# A nanobody at the surface of trigger factor

The starting design was a 124-residue nanobody that could not be placed with confidence on its target, the chaperone trigger factor from the Microgenomates group (possibly a single domain of it).

Target sequence: MIKSSPQLSSLNKLPNGTIELSLTVRWSDIQKGYEKEVTEAIANAELPGFRKGKAPRNLVEAKLDKSHLYSHAVQHLLPEAYAAAVKTHNLKPVLYPQIKILKGQENQDWEFQAITCEAPSVILPEKLSSDLNTLRQKSQVKIPDLLVEEEANHRLASLAENITKLGLTSKQYLASKKLTPESLKAQISQNSRTDLETEFTLLHLQSVQKLPDRKSTLDFLQKLV

Starting nanobody: QVQLVETGGGLVQPGGSLRLSCTASGFAFGFYNMNWVRQAPGKGLEWLSLISWDGGTTSYADSVKGRFTISRDNAKNTLYLQMNSLQPDDTAVYFCARSRYATPRPDLRGLDHWGQGTQVTVSS

Predicted structure:
Amino acid sequence: MIKSSPQLSSLNKLPNGTIELSLTVRWSDIQKGYEKEVTEAIANAELPGFRKGKAPRNLVEAKLDKSHLYSHAVQHLLPEAYAAAVKTHNLKPVLYPQIKILKGQENQDWEFQAITCEAPSVILPEKLSSDLNTLRQKSQVKIPDLLVEEEANHRLASLAENITKLGLTSKQYLASKKLTPESLKAQISQNSRTDLETEFTLLHLQSVQKLPDRKSTLDFLQKLV
Amino acid sequence: QVQLVETGGGLVQPGGSLRLSCTASGFAFGFYNMNWVRQAPGKGLEWLSLISWDGGTTSYADSVKGRFTISRDNAKNTLYLQMNSLQPDDTAVYFCARSRYATPRPDLRGLDHWGQGTQVTVSS
């Protein structure tokens, strides 16, 4: 069967490991979703002078927020468009996408940018070390910046929660540690990068050694001389 | 605000069946891998099953393989677990949980948001 669809997505890979997908959602599909929303609104409408579900379309539609209904229709279409793009470009995303609207005008196809990344490639050294820091340092692993940012943001959120539980302000915490907001973020980002390097290196080792889990992978390393 | 709400638990006799549902809100459900986890009385958490965001990949713990089926309906923002051939040792609180990463990973460390759980009791 000949495919009749034009390309609805394009891929751009950045040097820092970020993947940008441009996604097109066709106006015809958005309009179909809108018609479903209007049909449901008519069925549920209770306007003066009409029984429930019997008001004329034009009166019901005039009371609706059309922009909201178009946006709601798109919310159901966008995950399918993203899944199709991931398949088309043979991607294995490790993060769920950050979505930005690029174009969203009535009577036009809508365009979005989906931002994600893939798992880093790992190259193990010829001689494996039983010491995790040494193994990490001698392995070639490049963690995408977006993955470091996600881990760092998670750690920052956890820290903020713990500071609040201690009854401190962020300013008091930073003063007690002699840190600025910038130096704290830099420290957490570097620690996040180091930890991610270790975990992806272990995951790769587990895969190439065909070991069932992380514990058996650590046990394997401990038996090396 | 991410919210996961499990329903469908209850009391069932051995050999019976239950279908659990998990309704998601506060995030774009169709982009996330989703999981079921349980905790039996006095025991730790046990990962049971994962389904990928597009529904194309599923995986199961050996303890439930062949008896439980994970599924999802992205249009309804709902995750399901069909549980068949239930036995007393399936008695537990069942949680749905969202994967932190898009890579399918049957690993409790990779779960960032959890529901409150629903009780399943298998008793004669």

All structures and binding effects described here, however plausible, were computed rather than measured. Residues are numbered sequentially along each chain, not by an antibody scheme.

## The CDR3 loop

The first variant changed the binder's arginine 100 to tyrosine. Without a reliable pose, the arginine had no known partners. Predicted affinity fell. The variant could not be placed either, so no contact explained the loss, and the starting design remained the current lead.

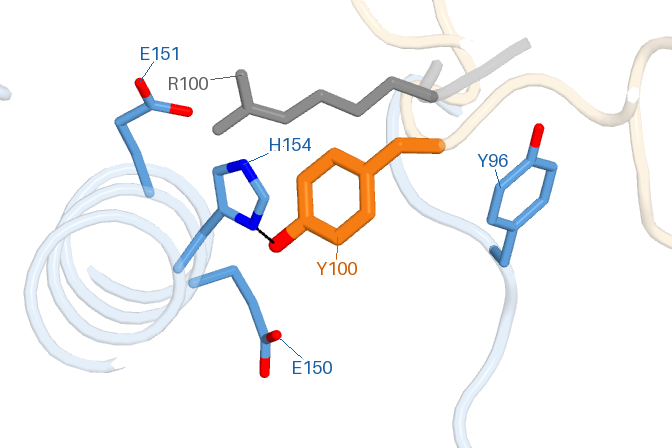
Arginine 100 (gray, the old side chain) to tyrosine (orange, the new), with target residues Tyr96, Glu150, Glu151 and His154 in blue. Dashes in these pictures mark polar contacts in a single prediction; the text counts only contacts that most of the models share.

Next came threonine 103 to leucine, at another position with undefined contacts. This mutation was computed to be favorable and was kept. The nanobody now had a credible pose, with Leu103 against the target's Val94. Replacing a small polar side chain with a larger hydrophobic one probably helped anchor CDR3 on this target loop.

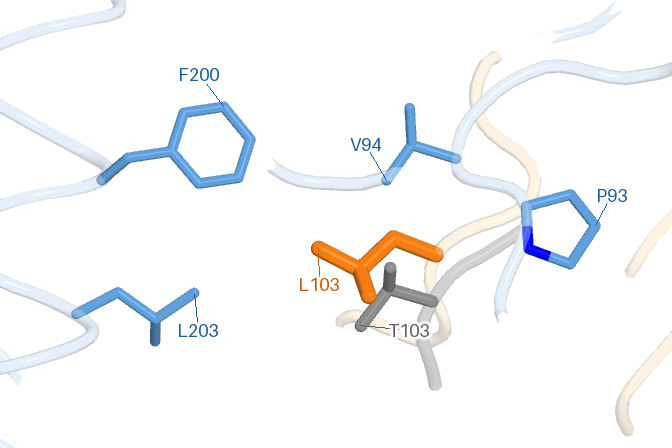
Threonine 103 to leucine, with target residues Pro93, Val94, Phe200 and Leu203.

## CDR1 and its neighbors

One variant combined glycine 30 to lysine with phenylalanine 31 to serine. Gly30 had only grazed the target's Pro79, while Phe31 lay among its Leu78, Pro79, Tyr82, Pro97 and Ile99. Predicted affinity fell sharply, and the pair was dropped. No dependable pose remained. Serine probably could not fill that hydrophobic pocket, although the lysine may also have done harm.

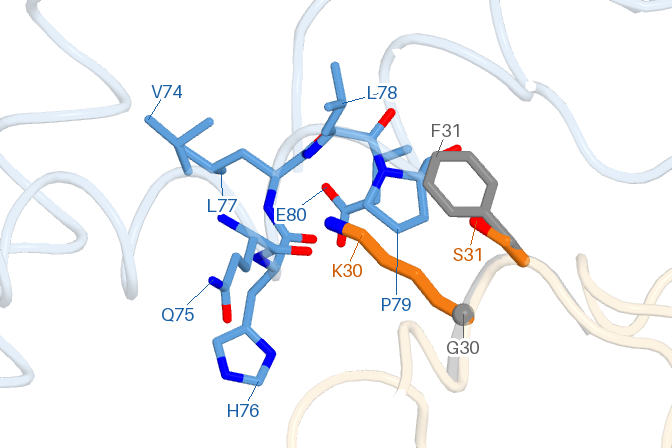
Glycine 30 to lysine and phenylalanine 31 to serine, overlaid on the earlier pose beside target residues Val74 to Glu80.

Tyrosine 32 to valine was then paired with aspartate 54 to threonine in CDR2. The tyrosine had rested on the target's Tyr96, and the aspartate had brushed its Ala83. Predicted affinity hardly moved, so the current lead stood. Both new residues kept those contacts, though the binder's Trp53 lost touch with the target's Val86. Position 32 apparently did not need an aromatic ring.

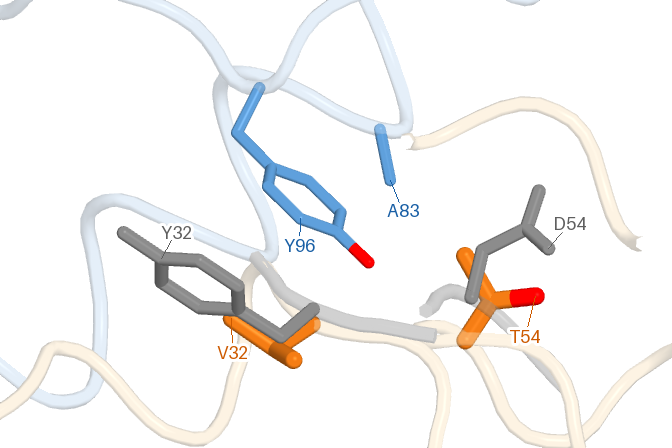
Tyrosine 32 to valine and aspartate 54 to threonine, with target residues Tyr96 and Ala83.

Another variant changed phenylalanine 31 to histidine and tyrosine 32 to aspartate, replacing the pocket residue and its neighbor on the target's Tyr96. The combination was computed to be strongly unfavorable and was discarded. The pose again became uncertain. Burying a polar ring or a carboxylate means stripping away water, a cost that either mutation might have incurred.

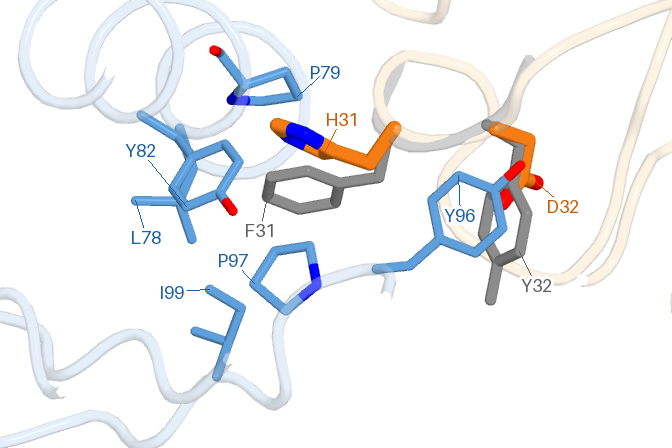
Phenylalanine 31 to histidine and tyrosine 32 to aspartate, overlaid on the earlier pose with target residues Leu78, Pro79, Tyr82, Tyr96, Pro97 and Ile99.

Tyrosine 32 to serine came together with arginine 100 to serine. In the current lead, Tyr32 touched the target's Tyr96, while Arg100 formed a salt bridge with its Glu151 and leaned on its His154. A steep fall in predicted affinity followed, and neither mutation was kept. The variant had no reliable placement. Losing the salt bridge would fit the earlier result with tyrosine at 100, but a polar residue at 32 could also have contributed.

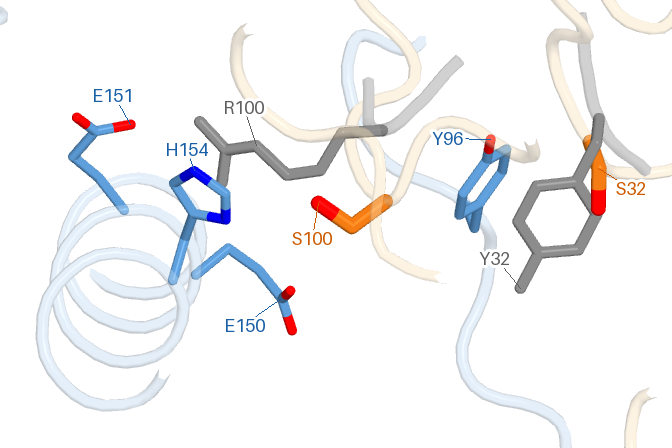
Tyrosine 32 and arginine 100 each to serine, with target residues Tyr96, Glu150, Glu151 and His154.

## CDR3 and the helix around the target's Phe200

Glycine 110 to tyrosine added a side chain where the binder had made no consistent contact. Predicted affinity rose greatly, and this variant became the current lead. Yet Tyr110 only skimmed the target's Glu199, while the binder's Ser99 and Ala102 lost contacts with the target's Tyr96 and Leu95, respectively. The contacts did not explain so large a gain; replacing a flexible glycine may have steadied the loop.

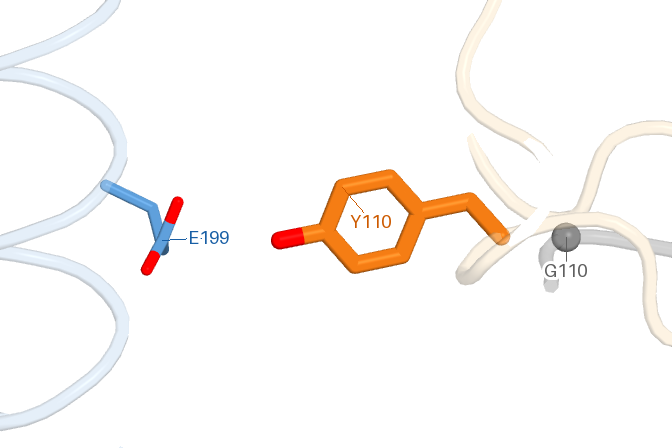
Glycine 110 to tyrosine, with the target's Glu199.

The following variant carried tyrosine 32 to valine and leucine 103 to isoleucine. Tyr32 had lain against the target's Tyr96, and Leu103 against its Val94 and Phe200. The pair was computed to be roughly neutral and was not retained. Both replacements kept the same partners, suggesting that similar hydrophobic groups sufficed. Elsewhere, the binder's Ser99 regained its backbone hydrogen bond to Tyr96, and its Arg105 approached the target's like-charged Arg214.

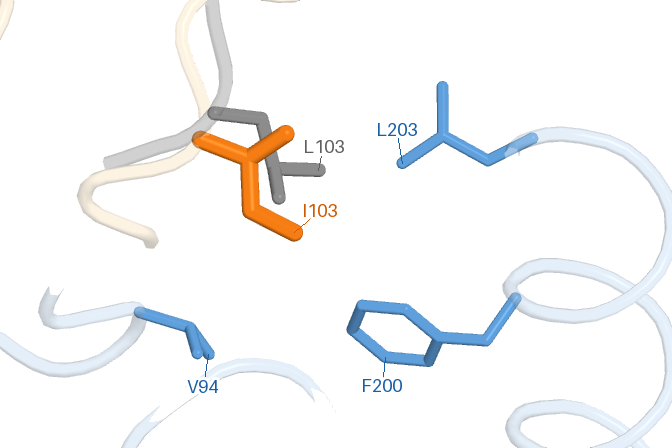
Leucine 103 to isoleucine, with target residues Val94, Phe200 and Leu203.

## CDR2 and the flanks of the interface

In CDR2, tryptophan 53 to glycine accompanied aspartate 54 to isoleucine. Trp53 had covered the target's Tyr82 and Ala83, whereas Asp54 by now had no lasting partner. Predicted affinity rose, and both mutations were carried forward. Gly53 made no stable contact, but Ile54 took over Tyr82 and Ala83 and also reached Val86. The loop may have fitted this helix better without the bulky tryptophan, though the two effects were not separated.

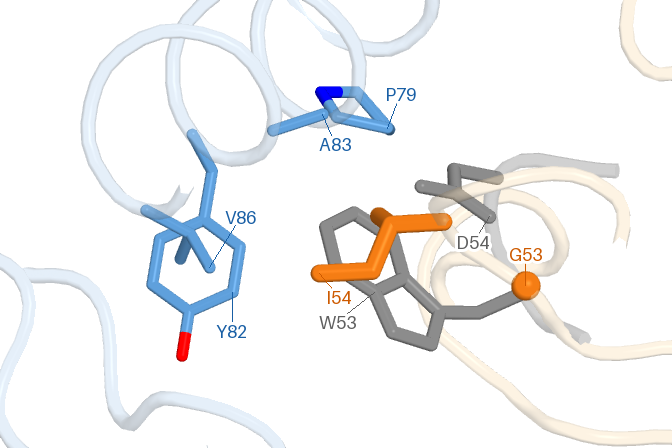
Tryptophan 53 to glycine and aspartate 54 to isoleucine, with target residues Pro79, Tyr82, Ala83 and Val86.

Glycine 56 to aspartate was tested with arginine 109 to tyrosine in CDR3. Gly56 had no persistent contact; Arg109 formed a salt bridge with the target's Glu199 but sat near its Arg214. The pair was computed to be favorable and joined the current lead. Asp56 found no steady partner, while Tyr109 hydrogen-bonded to Glu199 and lay against both Glu199 and Arg214, plausibly relieving repulsion between positive charges. The binder's Ile54 also moved toward the target's Pro79 and Glu80, and Tyr101 exchanged the target's Leu95 for Val94.

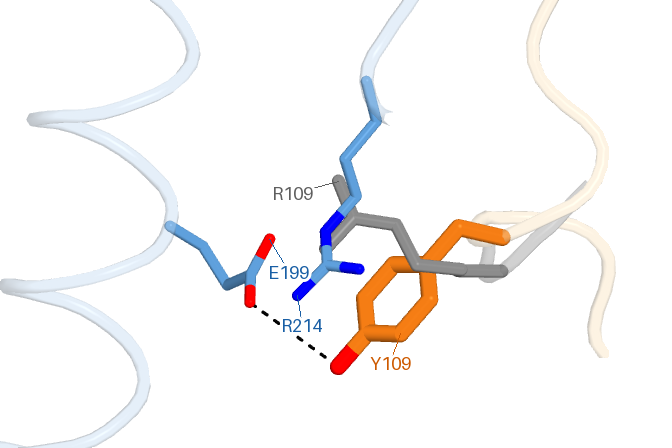
Arginine 109 to tyrosine, with the earlier binder overlaid on the new pose beside target residues Glu199 and Arg214.

## Around the target's Tyr96 loop and nearby helices

Tyrosine 32 to valine was then made alone, with the tyrosine still resting on the target's Tyr96. Predicted affinity was essentially unchanged, and tyrosine stayed. Valine preserved the contact, more direct evidence that a small hydrophobic side chain could serve here.

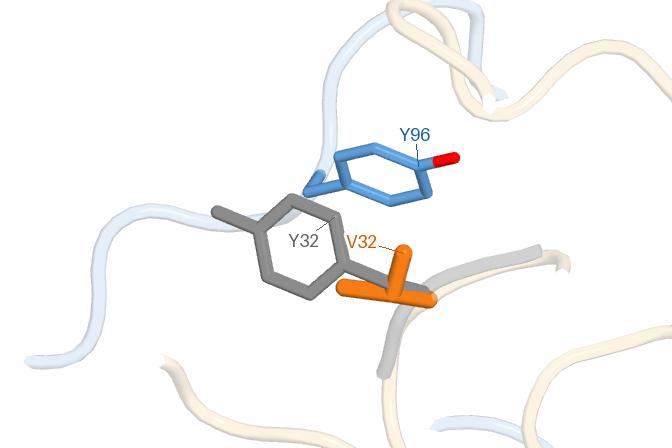
Tyrosine 32 to valine, with the target's Tyr96.

Serine 99 to leucine was combined with arginine 105 to leucine. Ser99 had made a backbone hydrogen bond to the target's Tyr96, and Arg105 had touched its Leu203 and hydrogen-bonded to its Gln206. Predicted affinity rose, so both were adopted. Leu99 kept the backbone bond and Leu105 stayed on Leu203, a surface that may have preferred an uncharged neighbor. The gain came although the binder's Asp107 lost packing against the target's Arg214, and Tyr110 lost a hydrogen bond to the target's Glu199.

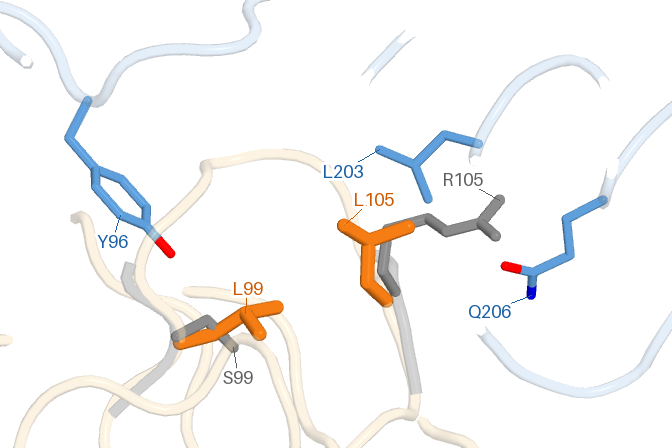
Serine 99 and arginine 105 each to leucine, with target residues Tyr96, Leu203 and Gln206.

Isoleucine 54 to aspartate and leucine 99 to serine restored two starting residues. Ile54 had contacted the target's Pro79, Glu80 and Ala83, while Leu99 held the backbone bond to its Tyr96. The computed effect was about neutral, leaving the current lead in place. Ser99 kept that bond, Asp54 touched Ala83, and both Asp54 and Asp56 formed salt bridges with the target's Lys87. The binder's Ala102 also regained the target's Leu95. These contacts may have offset the lost packing, or the earlier gains may have owed more to positions 53 and 105.

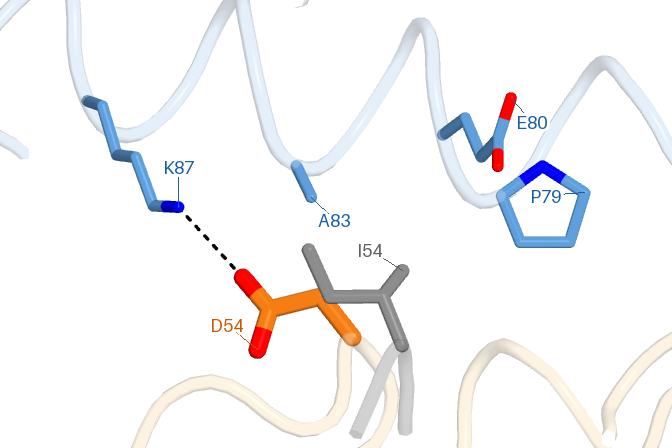
Isoleucine 54 to aspartate, with target residues Pro79, Glu80, Ala83 and Lys87.

Phenylalanine 31 to valine was paired with aspartate 107 to asparagine. Phe31 had filled the hydrophobic pocket, while Asp107 touched the target's Asp213 and hydrogen-bonded to the backbone of its Arg214. This variant was computed to be highly unfavorable and was set aside. The pose shifted, leaving Val31 on the target's Tyr96 and Asn107 against its Glu199 and Arg214, with a hydrogen bond to the glutamate. Valine was probably too short for the pocket, though the asparagine could have shared the blame.

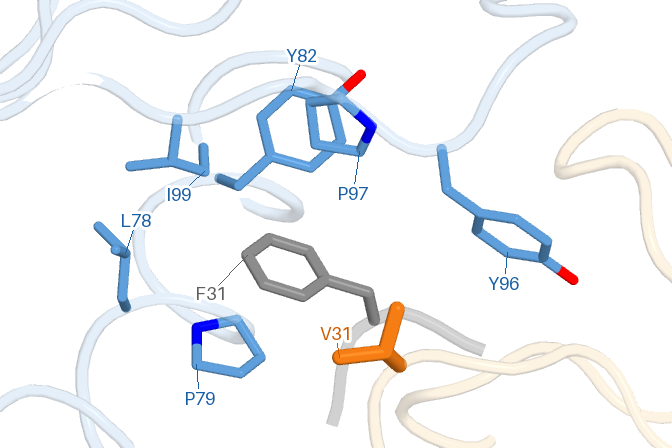
Phenylalanine 31 to valine, with target residues Leu78, Pro79, Tyr82, Tyr96, Pro97 and Ile99.

## The whole interface

The best design carried Gly53, Ile54, Asp56, Leu99, Leu103, Leu105, Tyr109 and Tyr110. It had a confidently modelled interface and far higher predicted affinity than the start.

Final sequence: QVQLVETGGGLVQPGGSLRLSCTASGFAFGFYNMNWVRQAPGKGLEWLSLISGIGDTTSYADSVKGRFTISRDNAKNTLYLQMNSLQPDDTAVYFCARLRYALPLPDLYYLDHWGQGTQVTVSS

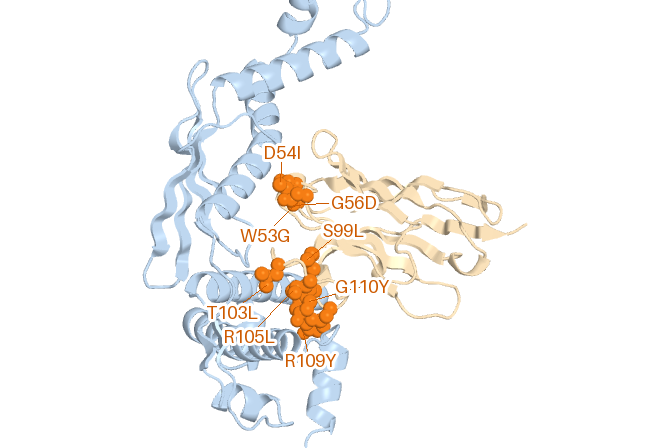
The final complex, with the target pale blue, the binder pale orange and side chains that differ from the start as orange spheres.

The predictions favored a binder with phenylalanine at 31, in the pocket between the target's Leu78–Tyr82 helix and its Pro97 and Ile99, and arginine at 100 opposite its Glu151. The target's Tyr96 took tyrosine or valine at binder position 32, along with backbone hydrogen bonds from positions 33, 99 and 101. In CDR3, the favored designs had an aliphatic residue at 103 against the target's Val94, leucine at 105 against its Leu203, and tyrosines at 109 and especially 110. With glycine at 53, position 54 accepted either isoleucine or aspartate.

The predictions argued against smaller or polar residues at 31 and polar ones at 32, although these were tested only alongside other mutations. They also disfavored removing the binder's Arg100 and, more tentatively, placing positive charge beside the target's Arg214.